The target is dephospho-CoA kinase: MLHEKLKVIGLTGGSGAGKGEVSLCFLSHGIKSLDTDKVSRYVCEPGKPCLAELAEEFGSQIIKPDGTLDRRGLAHLVFNEPDEKLRADKLAALNRITHRHIIAEINDWLKARAEAGDTLAVIDAPQLFESGFDKHCDYIIGVIAEYEVRIRRIVSRDNISHESAEKRLSAQKSDDFFIKNCDFIVYNDGGLEALEGQVDVILEKLNYEG

The starting design is a 66-residue minibinder: MSKKEELKMELDQLEDIFENKLKELNKLLKEFEEKGDKEGAQDTRFSIAFFTRLFIQERDDLIASQ

Computed backbone of the complex, before any changes:
Amino acid sequence: MLHEKLKVIGLTGGSGAGKGEVSLCFLSHGIKSLDTDKVSRYVCEPGKPCLAELAEEFGSQIIKPDGTLDRRGLAHLVFNEPDEKLRADKLAALNRITHRHIIAEINDWLKARAEAGDTLAVIDAPQLFESGFDKHCDYIIGVIAEYEVRIRRIVSRDNISHESAEKRLSAQKSDDFFIKNCDFIVYNDGGLEALEGQVDVILEKLNYEG
Amino acid sequence: MSKKEELKMELDQLEDIFENKLKELNKLLKEFEEKGDKEGAQDTRFSIAFFTRLFIQERDDLIASQ
């Protein structure tokens, strides 16, 4: 718990489940969210301490001529290292450096929410559990939608084949994982009114006053 | 080939690369969990998170370049 008066909601869910619609419902109640994928990109921008630390650890070749991070080159350097011990060391360093900077940005954002008088804030993280961000949340909401609904949304949104969308979903966590590991579940199979009703119930259970 | 068709082909190719890597990592995670190797499992979870973020960012950059 970073702030005594502020409660932190972790928002997660698989591809095509509609986390963005849930975030919009929270925003309509004045509850702000932070997109952790955008934070991860931000901390590695040119001139940021994270990028400098990564270059110190892995060498300046991970920086493109335009000053941005060569994400594919960094991934190759770490994950295609043939020596198992060295690969493990590189992975540990990569995770330690990036995680520390991402968490620092999240904490700064949460501090700003608390200083503004907010009582709830949302951390939007599709890989909430894998990244360890769940440990910084007071409550976790998992967003679930039916398989065929998710497929249609992914195909339409991401402009990929039906086959590619099916492959993506086959590699993701099951609904049972979210049901077991989240404090609340939002089912996003219906219209906006049904979604808003579920968010209202959650806010009532959290004693949110607006 | 139109720009729209070319973008779709590139997005499907990127999806295939990500899918193959994710399958590899999930297999490795299962192996670590079955052995009770908590450190290996945690490192693999971080790898899954890293590659998922990488895929999203590369996809978004590809779309924005159009």

The binder has two helices. Helix 2 initially lies across a hydrophobic target patch (Ala75, Phe79, Leu94), flanked by a basic cluster (Arg41, Arg71, Arg72) and a polar stretch (Gln127, Glu130, Ser131). Helix 1 touches the target between Asn159 and Ala171.

All structures and outcomes here are computed predictions, untested by experiment. Each step changes binder residues in the template, the best design so far.

## Step 1

Following Phe46 to Leu, Leu54 to Pro, Ile56 to Lys and Glu58 to Asn, the complex shows severely impaired predicted binding. No reliable pose emerges. In the template, Phe46 rests on target Asn95 and Ser131, Leu54 on target Arg71, and Glu58 pairs with target Arg72. Proline may disrupt helix 2, though its effect is not isolated.

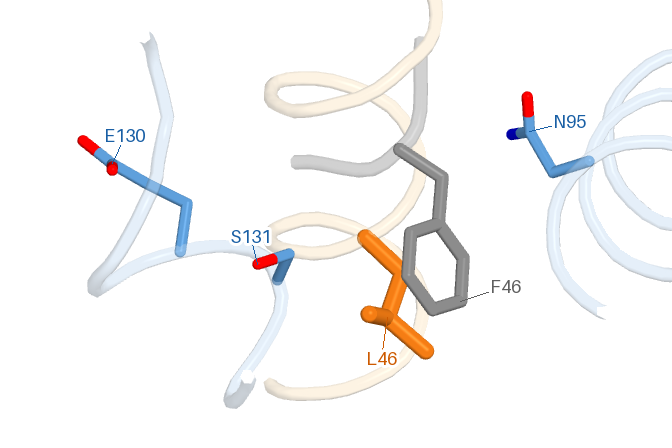
Phe46 to Leu near target Asn95, Glu130 and Ser131, with the old side chain gray, the new one orange and target residues blue. Here and below, any dashes link polar atoms that lie close in one sampled model; only those that persist from model to model count as bonds in the text.

## Step 2

The predicted outcome for Leu54 to Glu and Arg59 to Tyr, against the template, is a large loss. Again the binder cannot be placed with confidence. Leucine's nonpolar contact with target Arg71 and Arg59's salt bridge to target Asp158 are both at stake, but without a pose the cause stays open.

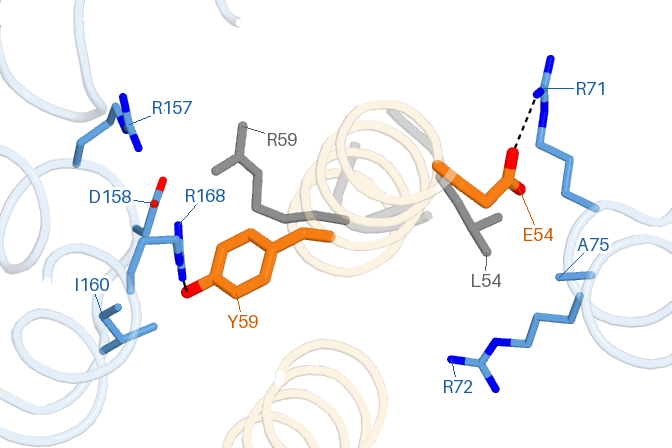
Leu54 to Glu and Arg59 to Tyr, with target Arg71, Arg157, Asp158 and Arg168.

## Step 3

With Glu6 to Lys, Phe46 to Tyr and Gln57 to His in place, predicted binding rises sharply. Tyr46 keeps phenylalanine's packing and adds hydrogen bonds to target Thr98 and the backbones of His99 and Glu130. His57 trades glutamine's hydrogen bonds with target Ser40 and Arg71 for bonding to Asp37, while still packing against the arginines. Rings that also hydrogen-bond seem to suit both pockets. Position 6 has no steady contact either way. All three changes enter the template.

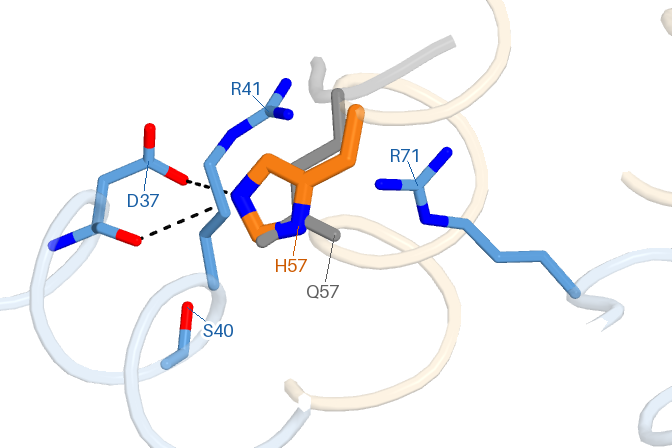
Gln57 to His among target Asp37, Ser40, Arg41 and Arg71.

## Step 4

What Lys21 to Leu, Lys23 to Leu and Gln42 to Arg do, basically, is reduce predicted binding. Leu21 touches target Phe79 as lysine did, and position 23 stays off the interface. Arg42 loses glutamine's hydrogen bond to the target Glu130 backbone and finds no lasting replacement, a plausible cause.

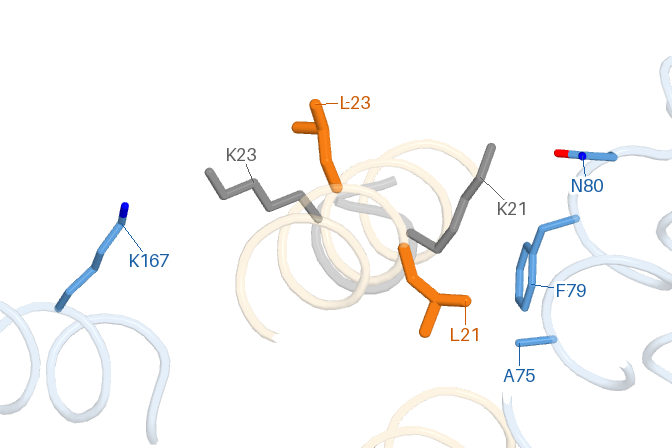
Lys21 to Leu and Lys23 to Leu, with target Ala75, Phe79 and Lys167.

## Step 5

Following Lys23 to Glu, Leu25 to Glu, Phe50 to Tyr and Phe51 to Met, modelled binding is much weaker. Glu25 leaves target Phe79 for a salt bridge with Arg87. Tyr50 loses target Thr98, and Met51 loses target Ala75 and Leu94. Thinner hydrophobic packing probably outweighs the new charge pair.

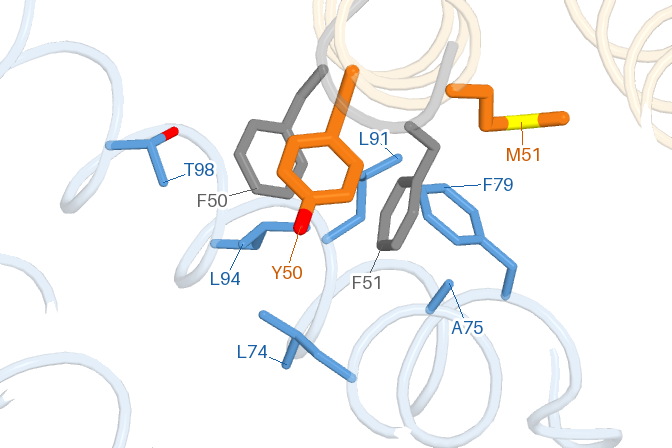
Phe50 to Tyr and Phe51 to Met beside target Ala75, Phe79, Leu94 and Thr98.

## Step 6

Against the template, Leu25 to Val, Thr52 to Ser and His57 to Tyr give a predicted loss. Val25 still reaches target Phe79, but the smaller Ser52 only grazes target Gln127. Tyr57 retains a hydrogen bond to the target Asp37 backbone while losing Ser40 and Arg71, suggesting that the larger ring fits less well.

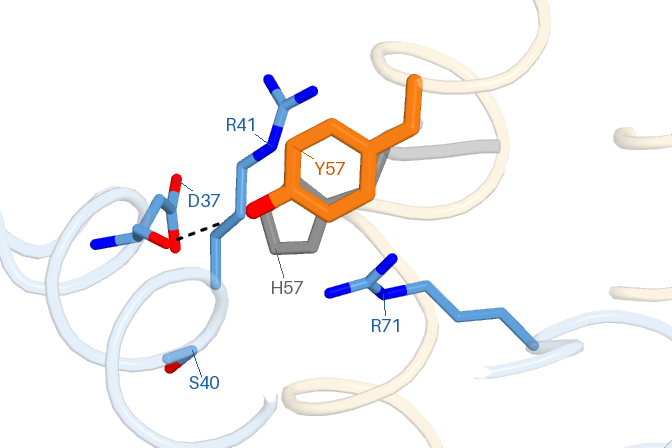
His57 to Tyr among target Asp37, Ser40, Arg41 and Arg71.

## Step 7

With Lys21 to Asn and Arg53 to Gln in place, predicted binding rises. Asn21 stays on target Phe79. Gln53 still packs against target Asp37 but gives up arginine's salt bridge there and its hydrogen bond to Gln127. Elsewhere, binder Leu25 gains target Leu91, and binder Gln42 bonds to the target Phe129 backbone. The changed residues' own contacts do not explain the gain, though shedding positive charge may help near this basic surface. Both changes carry forward.

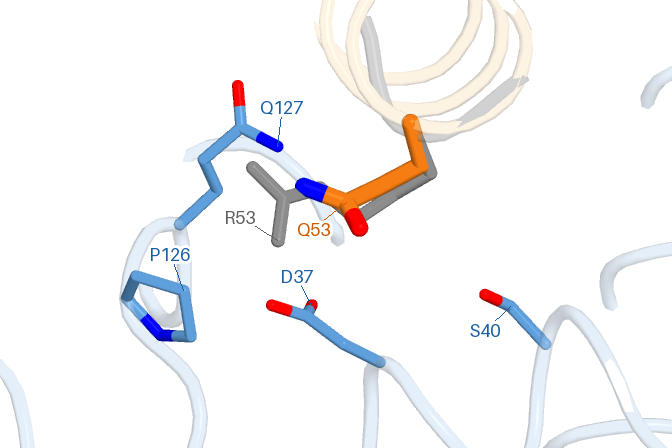
Arg53 to Gln near target Asp37, Ser40 and Gln127.

## Step 8

Ile17 to Glu and Gln42 to Ala reduce predicted binding. Glu17, where isoleucine had no stable contact, pairs with target Arg72, while binder Glu58 loses that same salt bridge. Alanine cannot supply glutamine's hydrogen bonds to the backbone of target Phe129 and Glu130. As in step 4, losing this amide is the likely cost.

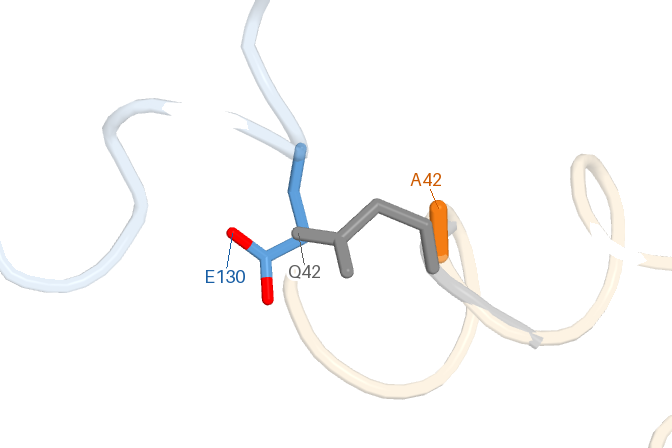
Gln42 to Ala beside target Glu130, with the old binder overlaid on the new pose.

## Step 9

Following Asp43 to Gln, Ala49 to His and Phe51 to Lys, the complex shows greatly impaired predicted binding. Gln43 loses a backbone hydrogen bond with target Asn95, and His49 adds bulk against target Gln127, Glu130 and Ser131. Lys51 keeps target Phe79 but loses Ala75, Val78 and Leu94, and the binder shifts. A charge in the hydrophobic patch is probably costly.

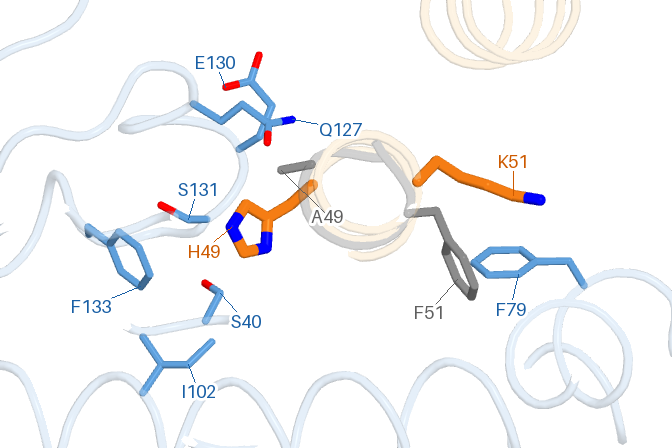
Ala49 to His and Phe51 to Lys, with target Phe79, Gln127, Glu130 and Ser131.

## Step 10

The computed outcome for Arg45 to Tyr and Tyr46 to Leu is a loss relative to the template. Tyr45 lies on target Glu130 as arginine did. Leu46 still touches target His99 and Ser131, but tyrosine's hydrogen bonds disappear, as do those of binder Gln42. Leucine appears unable to hold this polar network together.

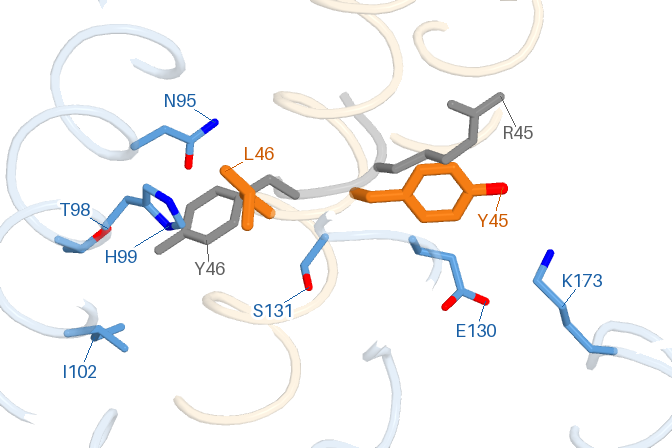
Arg45 to Tyr and Tyr46 to Leu near target Thr98, His99, Glu130 and Ser131.

## Step 11

With Ile17 to Glu, Glu24 to Ile, Leu28 to Ile and Asp60 to Glu in place, predicted binding rises. Ile24 offers target Phe79 a nonpolar partner and also packs on Arg87, while position 28 remains peripheral. The longer Glu60 forms a salt bridge with target Arg41, which aspartate only brushed. Glu17 again takes target Arg72 from binder Glu58, so that exchange is compatible with a gain, pointing further toward Ala42 as the problem in step 8. All four changes join the template.

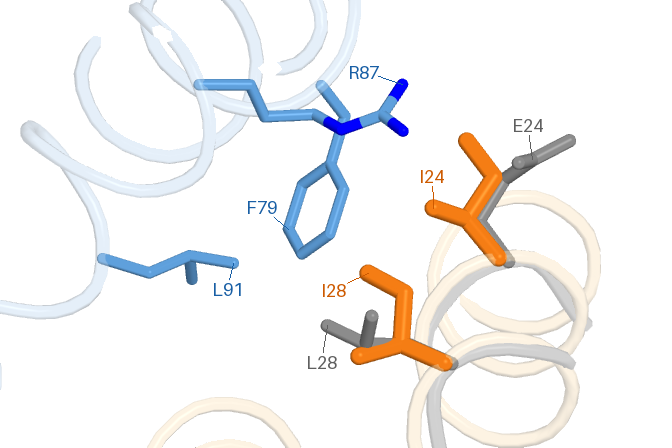
Glu24 to Ile and Leu28 to Ile beside target Phe79, Arg87 and Leu91.

## Step 12

What Leu14 to Gln, Asn21 to Gln, Arg45 to Phe and Ala49 to Arg do is cut predicted binding steeply. Gln14 lets go of target Arg72, and Gln21 moves from target Phe79 to Ala75. Phe45 adds contact with target Gln127, and Arg49 reaches target Ser15 and Asp37. The binder shifts, and its Gln42 and Tyr46 lose backbone bonds, so the long arginine may gain its contacts at their expense.

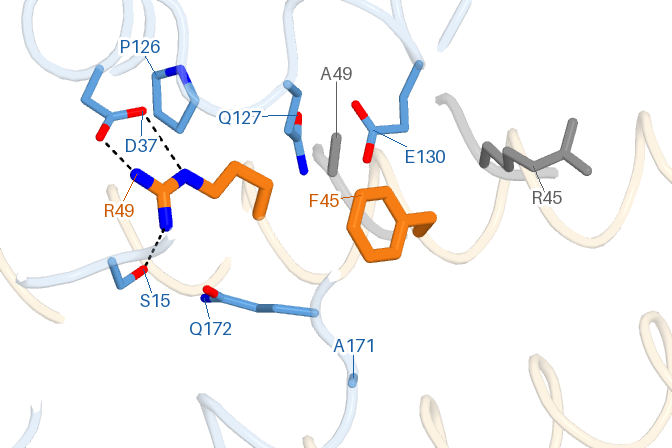
Arg45 to Phe and Ala49 to Arg, with target Ser15, Asp37, Gln127 and Glu130.

## Step 13

Following Leu25 to Lys and Leu54 to Pro, modelled binding is far weaker. Lys25 keeps target Phe79 but loses Leu91. Pro54 still touches target Arg71, yet the pose moves, and binder Asn21 and Ile24 leave target Phe79. Helix distortion and a charge beside the hydrophobic patch could each contribute.

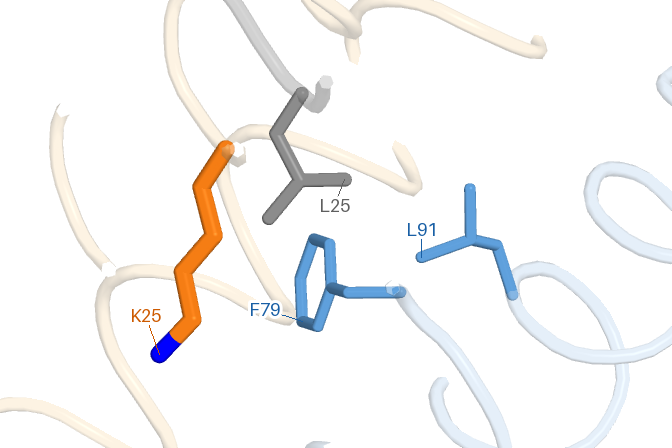
Leu25 to Lys beside target Phe79 and Leu91.

## Step 14

Compared with the template, Ile48 to Thr, Ala49 to Gln and His57 to Arg bring a predicted loss. Position 48 gives up only a faint contact, and Gln49 gains a hydrogen bond to target Asp37. Arg57 loses histidine's bond to that residue's backbone and puts positive charge beside target Arg41 and Arg71. Binder Asp61 also loses its salt bridge to target Arg41. Repulsion is a reasonable explanation.

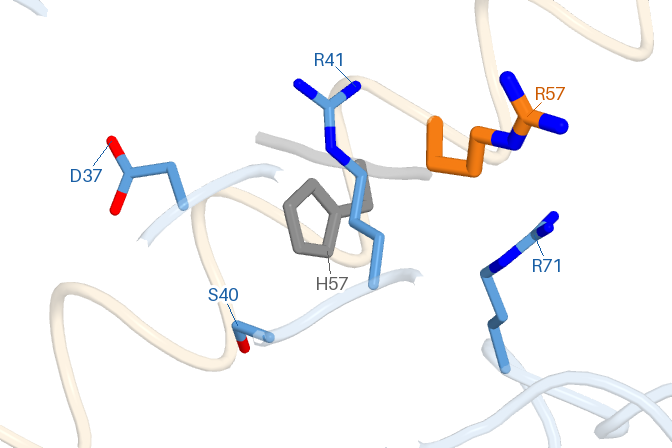
His57 to Arg among target Asp37, Ser40, Arg41 and Arg71.

## Step 15

With Leu14 to Val, Glu17 to Leu and Leu25 to Asn in place, predicted binding falls. Val14 and Leu17 both pack on target Arg72, whose salt bridge passes back to binder Glu58. Asn25 loses target Leu91, and binder Phe51 loses target Val78. Poorer coverage of the hydrophobic patch may account for the decline.

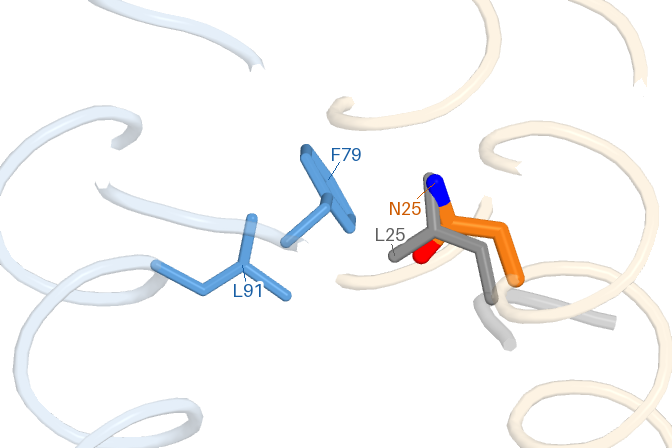
Leu25 to Asn beside target Phe79 and Leu91.

## Step 16

Glu17 to Thr, Ser47 to Asn, His57 to Arg and Glu58 to Arg greatly reduce predicted binding. No dependable pose results. In the template, Ser47 hydrogen-bonds to target Asn95, and Glu17 and Glu58 pair with target Arg72 and Arg71. Removing these acids while adding arginines probably makes the basic cluster repel the binder.

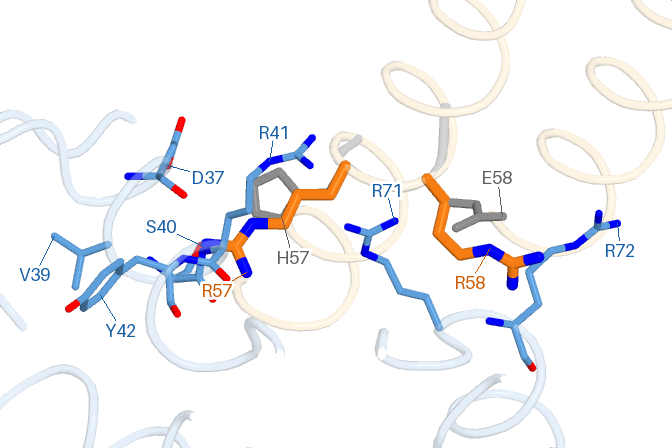
His57 to Arg and Glu58 to Arg near target Asp37, Arg41, Arg71 and Arg72, with the variant overlaid on the earlier design's pose.

## The resulting design

The best design comes from step 11 and carries the changes of steps 3, 7 and 11: MSKKEKLKMELDQLEDEFENNLKILNKILKEFEEKGDKEGAQDTRYSIAFFTQLFIHEREDLIASQ

Its interface is modelled with confidence, and its predicted binding is far better than the starting design's.

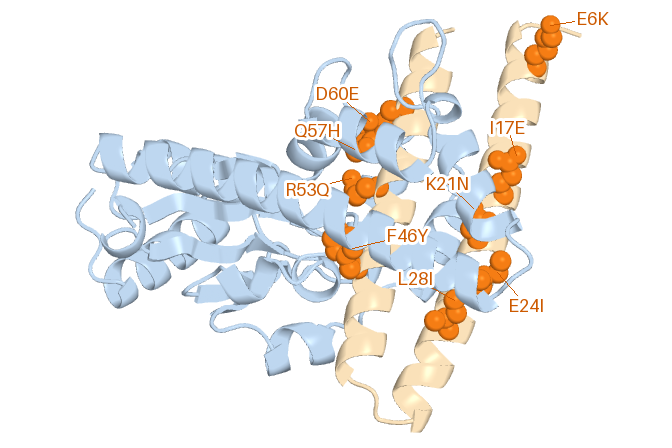
The final complex, with the target pale blue, the binder pale orange and side chains that differ from the start as orange spheres.

## What the target wants

Changes always came in groups, so preferences at single positions are inferences.

On the target's hydrophobic patch, from Leu74 and Ala75 through Phe79 to Leu91 and Leu94, the predictions favor large nonpolar binder residues: Phe50 and Phe51, supported by Ile24 and Leu25. Along the target's polar side, they favor Tyr46 bonding to Thr98 and His99, Gln42 bonding to the Phe129 and Glu130 backbone, and a small Ala49 against Gln127.

Around target Arg41, Arg71 and Arg72, they favor acids at binder positions 17, 58, 60 and 61 and leucine at 54, with His57 and a neutral Gln53 beside target Asp37.

They disfavor proline in helix 2, positive charge facing the target's arginines, polar or charged residues at binder positions 25 and 51, and bulk at 49. A new salt bridge does not appear to repay the loss of hydrophobic packing or established hydrogen bonds.